The target is a DUF6017 domain-containing protein from Eubacteriales.

Target sequence: MEAYRQVIKENIEYDILSVKLKSDISMLDEIVDLLTETVCTGKSSLVIAGDTYPAAVVKSKLLKLNSEHIEYVIDCMHANTTDIRNIKKYLLAALFNAPSTIDSYYTSKVNHDMYGGNYE

Starting nanobody, numbered sequentially rather than by an antibody scheme: QVQLQESGGGLVQAGGSLRLSCAASGNTSGIRYMGWYRQAPGKEREFVAAIDRGSDGYYADSVKGRFTISRDNAKNTVYLQMNSLKPEDTAVYYCASSQMRYWGQGTQVTVSS

In silico complex, binder last:
């Protein structure tokens, strides 16, 4: 477990994020814990956002997360005003899907900020 | 592939200044942060400072206010200006990039009392 924690911290550049995102250090540390626990699972499959995946697939995707993905997920959490009852399940889904949703998220946010949301 | 070349280390008296340079070559398009780590004899390597693509700098508490990181994007070079140096700043300083996958050879900084 500790070996995977160090790999995850290196992949997401924790030394830098912990300084850059000091005001969100609690959430950053929760994300590191969640990633480590999930990667070290003894289960053969995991449920992510209602879908079942082989644990090897989930592990592979989570080990590829970088600092940009972590900042994106934290930014999404700050923008979310919904009361979240199971924060761990929500975070895991956001982290698992981050590589596929990140470009659309920032493209949409930039267009809204530049053009007031009227642009189609 | 990225290669990192450090320069600017040396011997300096306490209270003095040094400027380290780190030139990056190769495919740098995936690099989000460049920065500096240091390792004193018998100690684990520690984070010193990093700079993002927008030229915002991030510093360990032990160097805040004394060290300044900057970059020249045209030269793919990062600088560490080290002022008010103390004997405890003595270490090998390593340039590092993105997920610590790319490291330089290190440059020795020695601060005498």

All structures and changes in binding described here are computed predictions, not measurements.

## Design 1: R101K

With R101K in place, predicted binding stays level. In the template (the best design so far, here the starting nanobody), this CDR3 arginine makes no steady contact with the target, and neither does the lysine that replaces it. The swap keeps the positive charge and has no contact to disturb. R101 stays.

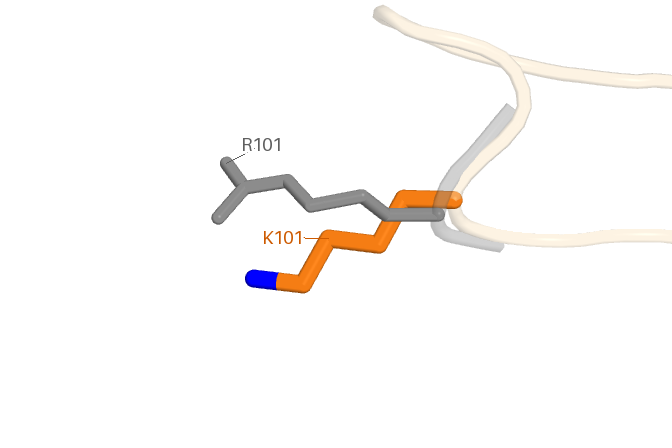
R101K, with the old side chain in gray and the new one in orange; target residues, blue in these close-ups, are too distant to appear here. The close-ups each come from a single predicted structure, whose polar contacts are dashed; the text counts only contacts that most of the models share.

## Design 2: A50L

Relative to the template, A50L is predicted to make the nanobody a much poorer binder. A50 in CDR2 packs against the target's I16, and with leucine there is no reliable bound pose. Leucine would normally be a good partner for isoleucine, so the likely problem is space: a methyl group already reaches I16. A50 stays.

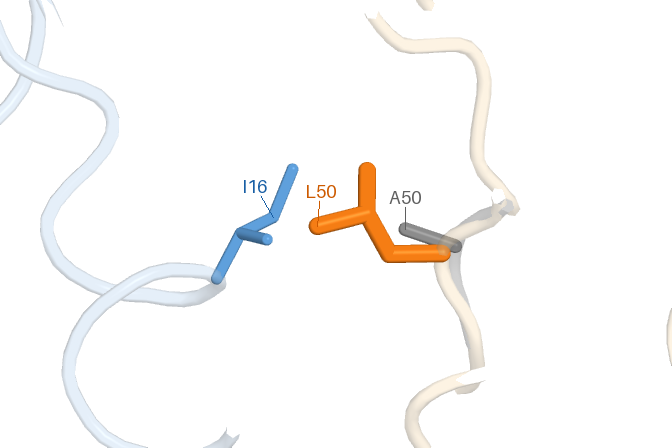
A50L laid onto the template's pose, beside target I16.

## Design 3: Y59F

Predicted affinity for the Y59F variant stays about the same. This CDR2 residue only grazes the target's V19, whether it is tyrosine or phenylalanine. The hydroxyl appears to contribute little, and the template is unchanged.

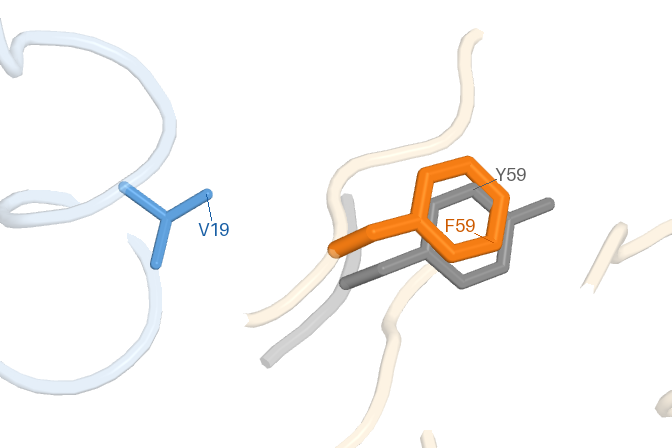
Y59F beside target V19.

## Design 4: A50I

With A50I in place, predicted binding falls sharply. Where alanine rests against the target's I16, isoleucine leaves the complex without a dependable pose. Two differently branched hydrophobic residues now give the same result, which suggests that size is the limit at position 50. Alanine is kept.

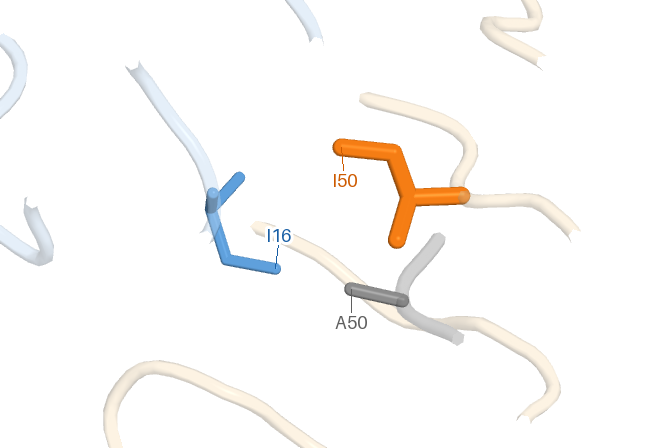
A50I beside target I16.

## Design 5: Y33Q

Compared with the template, Y33Q gives a far weaker predicted binder. Y33 in CDR1 packs against the target's E13 and I16 and hydrogen bonds to K20 and E71. The glutamine variant cannot be placed with confidence. Glutamine can form hydrogen bonds, but it lacks a flat ring, and that packing surface may be what matters. The mutation is dropped.

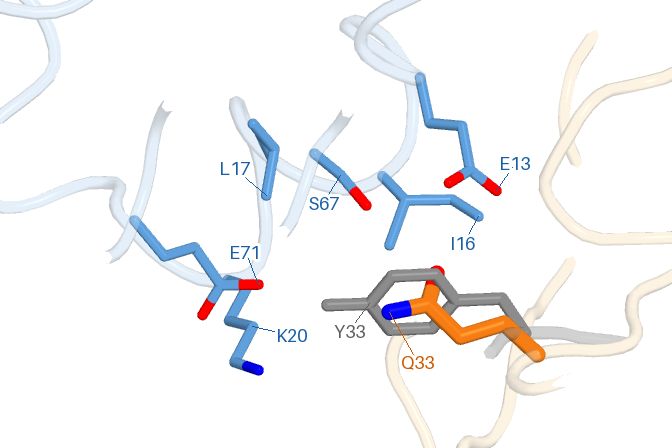
Y33Q laid onto the template's pose, with target E13, I16, K20, E71 and their neighbors.

## Design 6: S98G

Predicted affinity for the S98G variant goes up. Both serine and glycine at this CDR3 position barely brush the target's E13, so the contacts do not explain the gain. Glycine has no side chain and allows more backbone angles, which may let the loop settle more comfortably against the target. S98G enters the template.

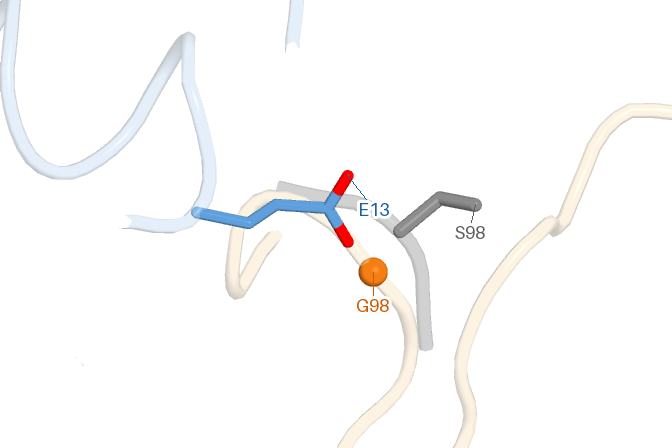
S98G beside target E13.

## Design 7: D52Y

With D52Y in place, modelled binding drops steeply. D52 in CDR2 makes only marginal contact with the target's K20, yet the tyrosine variant has no convincing pose. The mutation removes a negative charge near a lysine and adds a bulky ring, and this design alone cannot separate those effects. D52 stays.

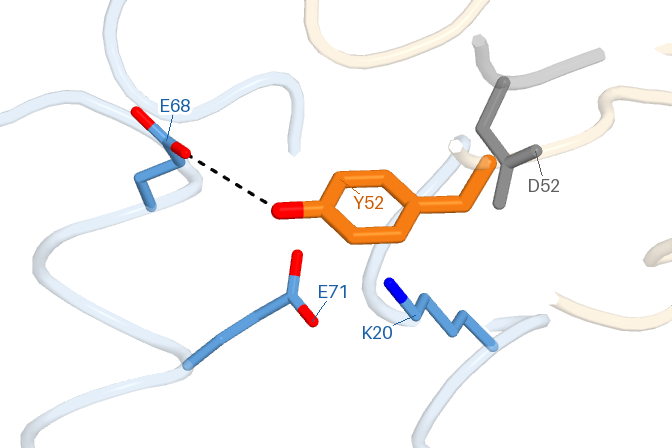
D52Y with target K20, E68 and E71.

## Design 8: Q99G

Relative to the template, Q99G yields a roughly equivalent predicted binder. Q99 in CDR3 hydrogen bonds to the backbone of the target's N11 and packs against N11 and E13. Glycine gives up those contacts but makes a backbone hydrogen bond to E13, which may offset the loss in this version of the loop. The template keeps Q99.

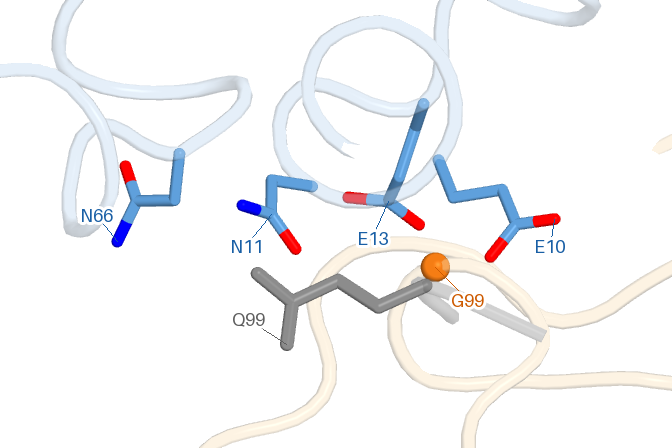
Q99G with target E10, N11, E13 and N66.

## Design 9: Y59F

Predicted affinity for Y59F, now on the template carrying S98G, is again about the same. Either ring makes only glancing contact with the target's V19, so the hydroxyl looks dispensable in both backgrounds. With nothing gained, Y59 remains.

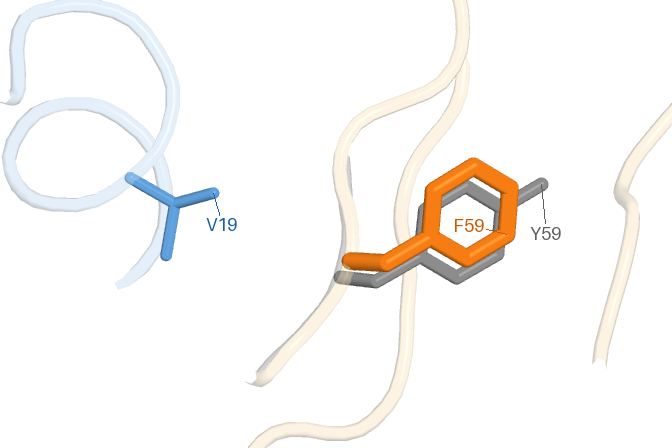
Y59F next to target V19.

## Design 10: Y33R

With Y33R in place, predicted binding falls a long way. Tyrosine's packing on the target's E13 and I16 and its hydrogen bonds to K20 and E71 give way to an uncertain pose. Arginine might seem a natural partner for the two glutamates, but it is long and flexible and would bring a full charge near I16 and K20. It probably cannot stand in for a compact ring, and it is not kept.

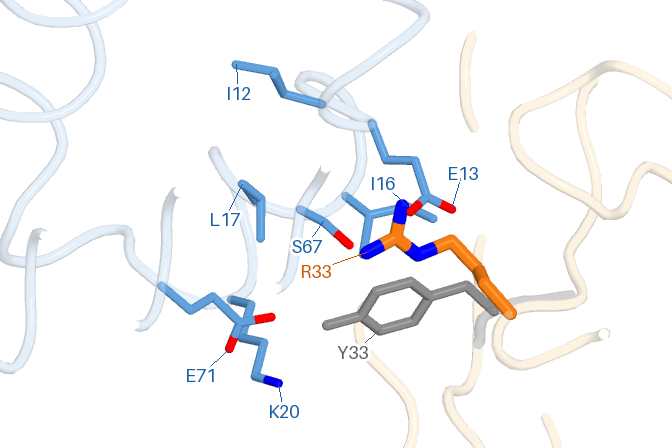
Y33R laid onto the template's pose, with target E13, I16, K20, E71 and their neighbors.

## Design 11: Y58A

Against the template, Y58A is predicted to be a much poorer binder. Y58 in CDR2 lies against the target's V19 and K20, and with alanine no reliable pose emerges. An aromatic ring can cover both a valine and the hydrocarbon stretch of a lysine, and a methyl group is probably too short to do so. Y58 stays.

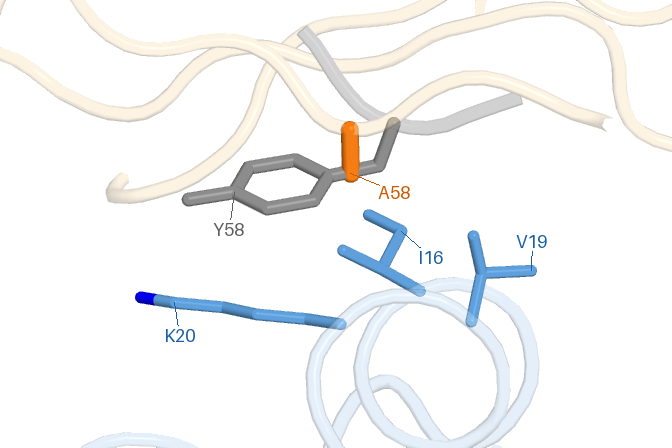
Y58A with target I16, V19 and K20.

## Design 12: Y33S

Predicted affinity for the Y33S variant goes far down. The complex again has no dependable pose. Serine keeps a hydroxyl, but holds it close to the backbone and offers little surface to the target's E13 and I16. Three non-aromatic replacements now point toward the ring as the important feature, and the template is unchanged.

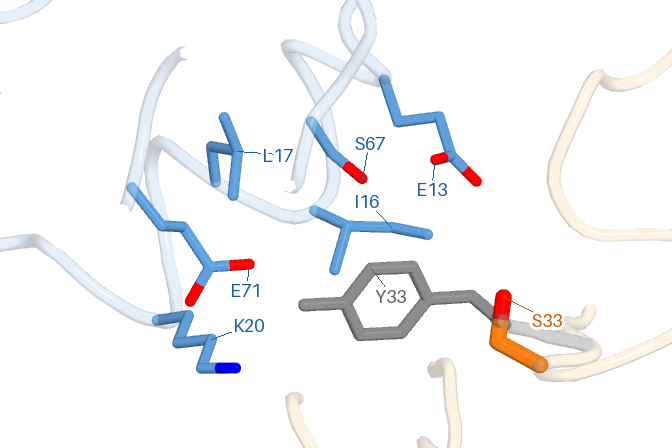
Y33S laid onto the template's pose, with target E13, I16, K20, E71 and their neighbors.

## Design 13: D52A

With D52A in place, computed binding falls sharply. The light contact with the target's K20 is replaced by a pose too uncertain to interpret. Since a small residue fares as badly as tyrosine, bulk alone cannot be the explanation. The aspartate may matter for its charge near K20 or for shaping CDR2, although its slight contact settles neither idea. D52 is kept.

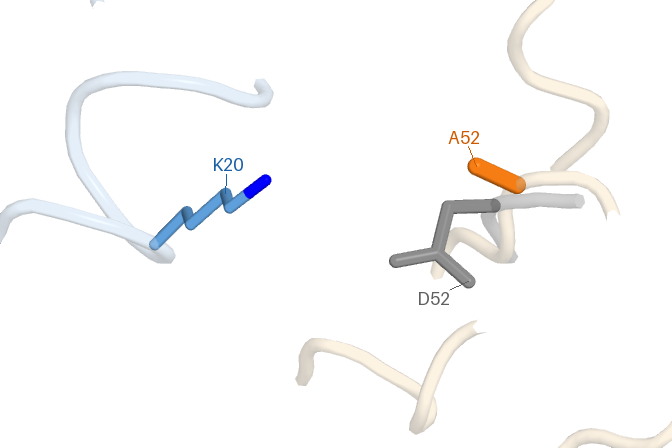
D52A beside target K20.

## Design 14: Y58D

Relative to the template, Y58D makes a far weaker predicted binder. Tyrosine's packing on the target's V19 and K20 gives way to no trustworthy pose. Aspartate could in principle pair with the lysine, but it is short and a poor neighbor for valine. Together with Y58A, this suggests that the position needs a broad packing surface. Y58 stays.

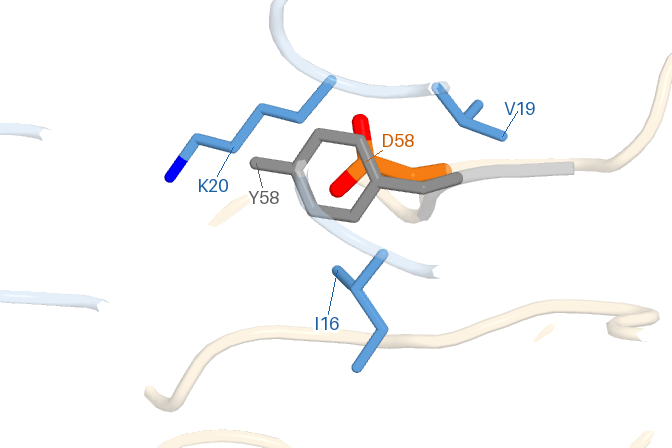
Y58D with target I16, V19 and K20.

## Design 15: M100K

Predicted affinity for the M100K variant goes up. Methionine at this CDR3 position packs against the target's E10, whereas lysine forms a salt bridge with D15. This part of the target is acidic, with E10, E13 and D15 close together in sequence, so a flexible, positively charged side chain plausibly suits it better than a neutral one. M100K joins S98G in the template.

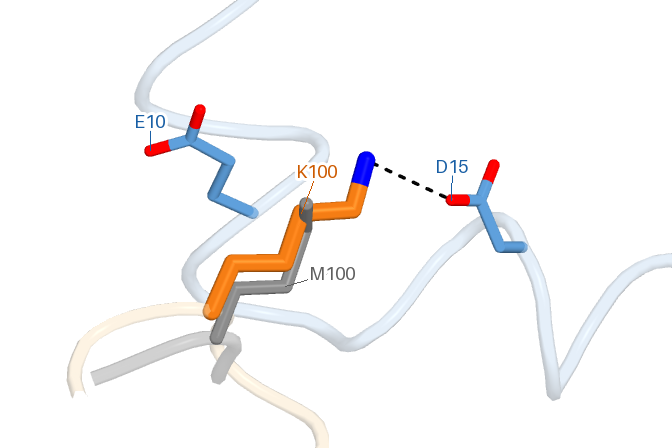
M100K with target E10 and D15.

## Design 16: Q99G

With Q99G in place on the template that now carries K100, predicted binding falls. Q99 here packs against the target's E10, N11 and E13 and hydrogen bonds to the N11 backbone. Glycine again leaves only a backbone hydrogen bond to E13.

Elsewhere, the binder's D52 gains a salt bridge with K20, but two framework contacts with the target's D15 disappear: the hydrogen bond from Y37 and the packing of F47. Glutamine may be helping to hold the binder in the position that makes those contacts. A mutation that is neutral in one background can be costly in another, and Q99 stays.

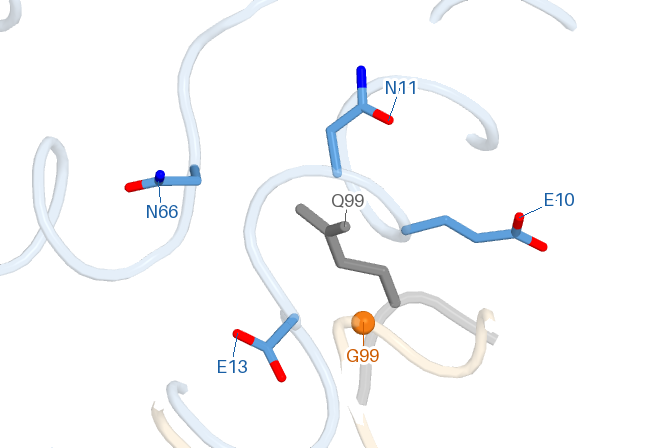
Q99G among target E10, N11, E13 and N66.

## Design 17: Y33H

Compared with the template, Y33H is predicted to make a better binder. Histidine keeps tyrosine's packing against the target's E13 and I16, gives up the hydrogen bonds to K20 and E71, and forms one to E13. The binder's R32 also comes close to K20, a pairing of like charges that is apparently tolerated.

Unlike glutamine, arginine and serine, histidine retains an aromatic ring. The likely reading is that the ring supplies the essential packing, while a ring nitrogen is well placed for E13. Y33H is carried forward.

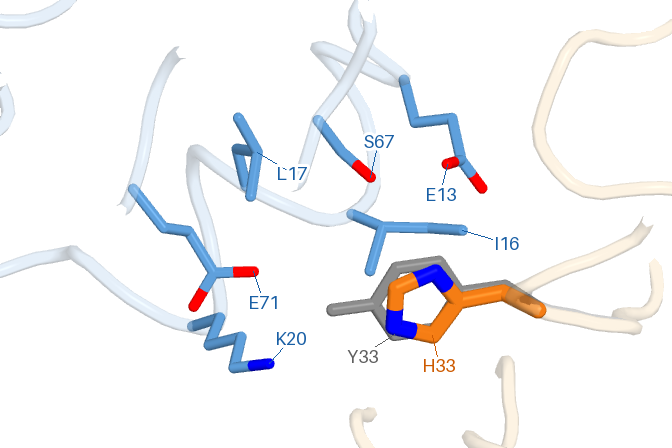
Y33H with target E13, I16, K20, E71 and their neighbors.

## Design 18: G98D

Predicted affinity for the G98D variant goes down sharply. G98 lies just within reach of the target's E10, E13 and I16, and aspartate puts a negative charge next to E13. The binder's H33 gains a hydrogen bond to K20, and D52 gains packing and a salt bridge with the same lysine, but F47 loses its packing on D15. Repulsion may contribute, as may simply having a side chain here. G98 stays.

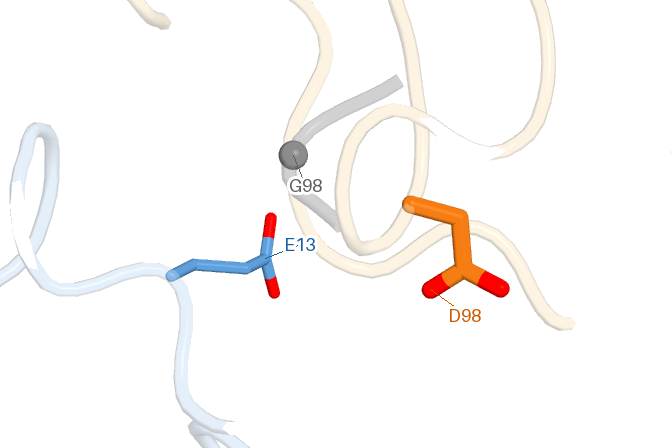
G98D beside target E13, with the earlier binder laid onto the new pose.

## Design 19: G98S

With G98S in place, restoring the starting residue, predicted binding falls steeply. Serine only grazes the target's E13, yet the wider changes resemble those with aspartate: the binder's H33 and D52 engage K20, while F47 comes away from D15. Serine is neutral, so charge cannot be the whole story. Glycine's small size or backbone freedom probably lets the binder seat properly, and G98 is kept.

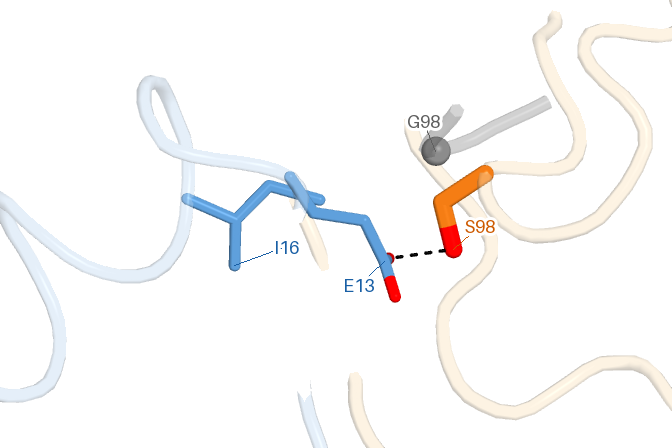
G98S with target E13 and I16.

## What the predictions favor

The best design overall is design 17, which carries Y33H/S98G/M100K. It is predicted to bind far better than the starting nanobody, and its modelled interface is a confident one.

Final sequence: QVQLQESGGGLVQAGGSLRLSCAASGNTSGIRHMGWYRQAPGKEREFVAAIDRGSDGYYADSVKGRFTISRDNAKNTVYLQMNSLKPEDTAVYYCASGQKRYWGQGTQVTVSS

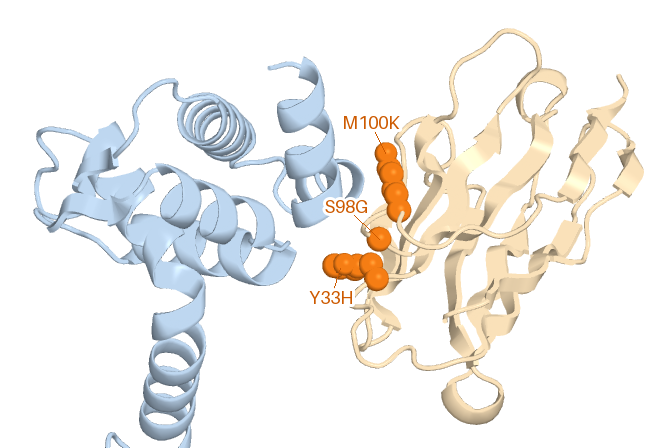
The final complex, with the target in pale blue, the binder in pale orange and the side chains that differ from the start as orange spheres.

The predictions favor close packing around the target's I16, supplied by the binder's H33, F47 and A50. Position 33 does best with an aromatic ring, especially histidine, which also hydrogen bonds to E13. Position 50 favors small alanine over leucine or isoleucine. Nearby, the target's K20 is best served by keeping the broad ring of Y58 and the aspartate at 52, even though D52 makes little direct contact.

Along the acidic stretch from E10 to D15, the favored CDR3 has glycine at 98, glutamine at 99 against N11 and E13, and lysine at 100 paired with D15. The framework residues Y37 and F47 also contact D15. In the final model, the binder's R32 pairs with E71 and contacts S67 and E68, D61 pairs with K22, and R101 hydrogen bonds to N11, though no design isolates the value of those contacts. Position 59 accepts tyrosine or phenylalanine.

The changes to avoid are bulk at 50, loss of the ring at 33 or 58, replacement of D52, a side chain at 98, and glycine at 99 once K100 is present. Extra contacts with K20 are not enough on their own: each variant that gains the D52 salt bridge also loses F47's packing on D15, and each is predicted to bind less well.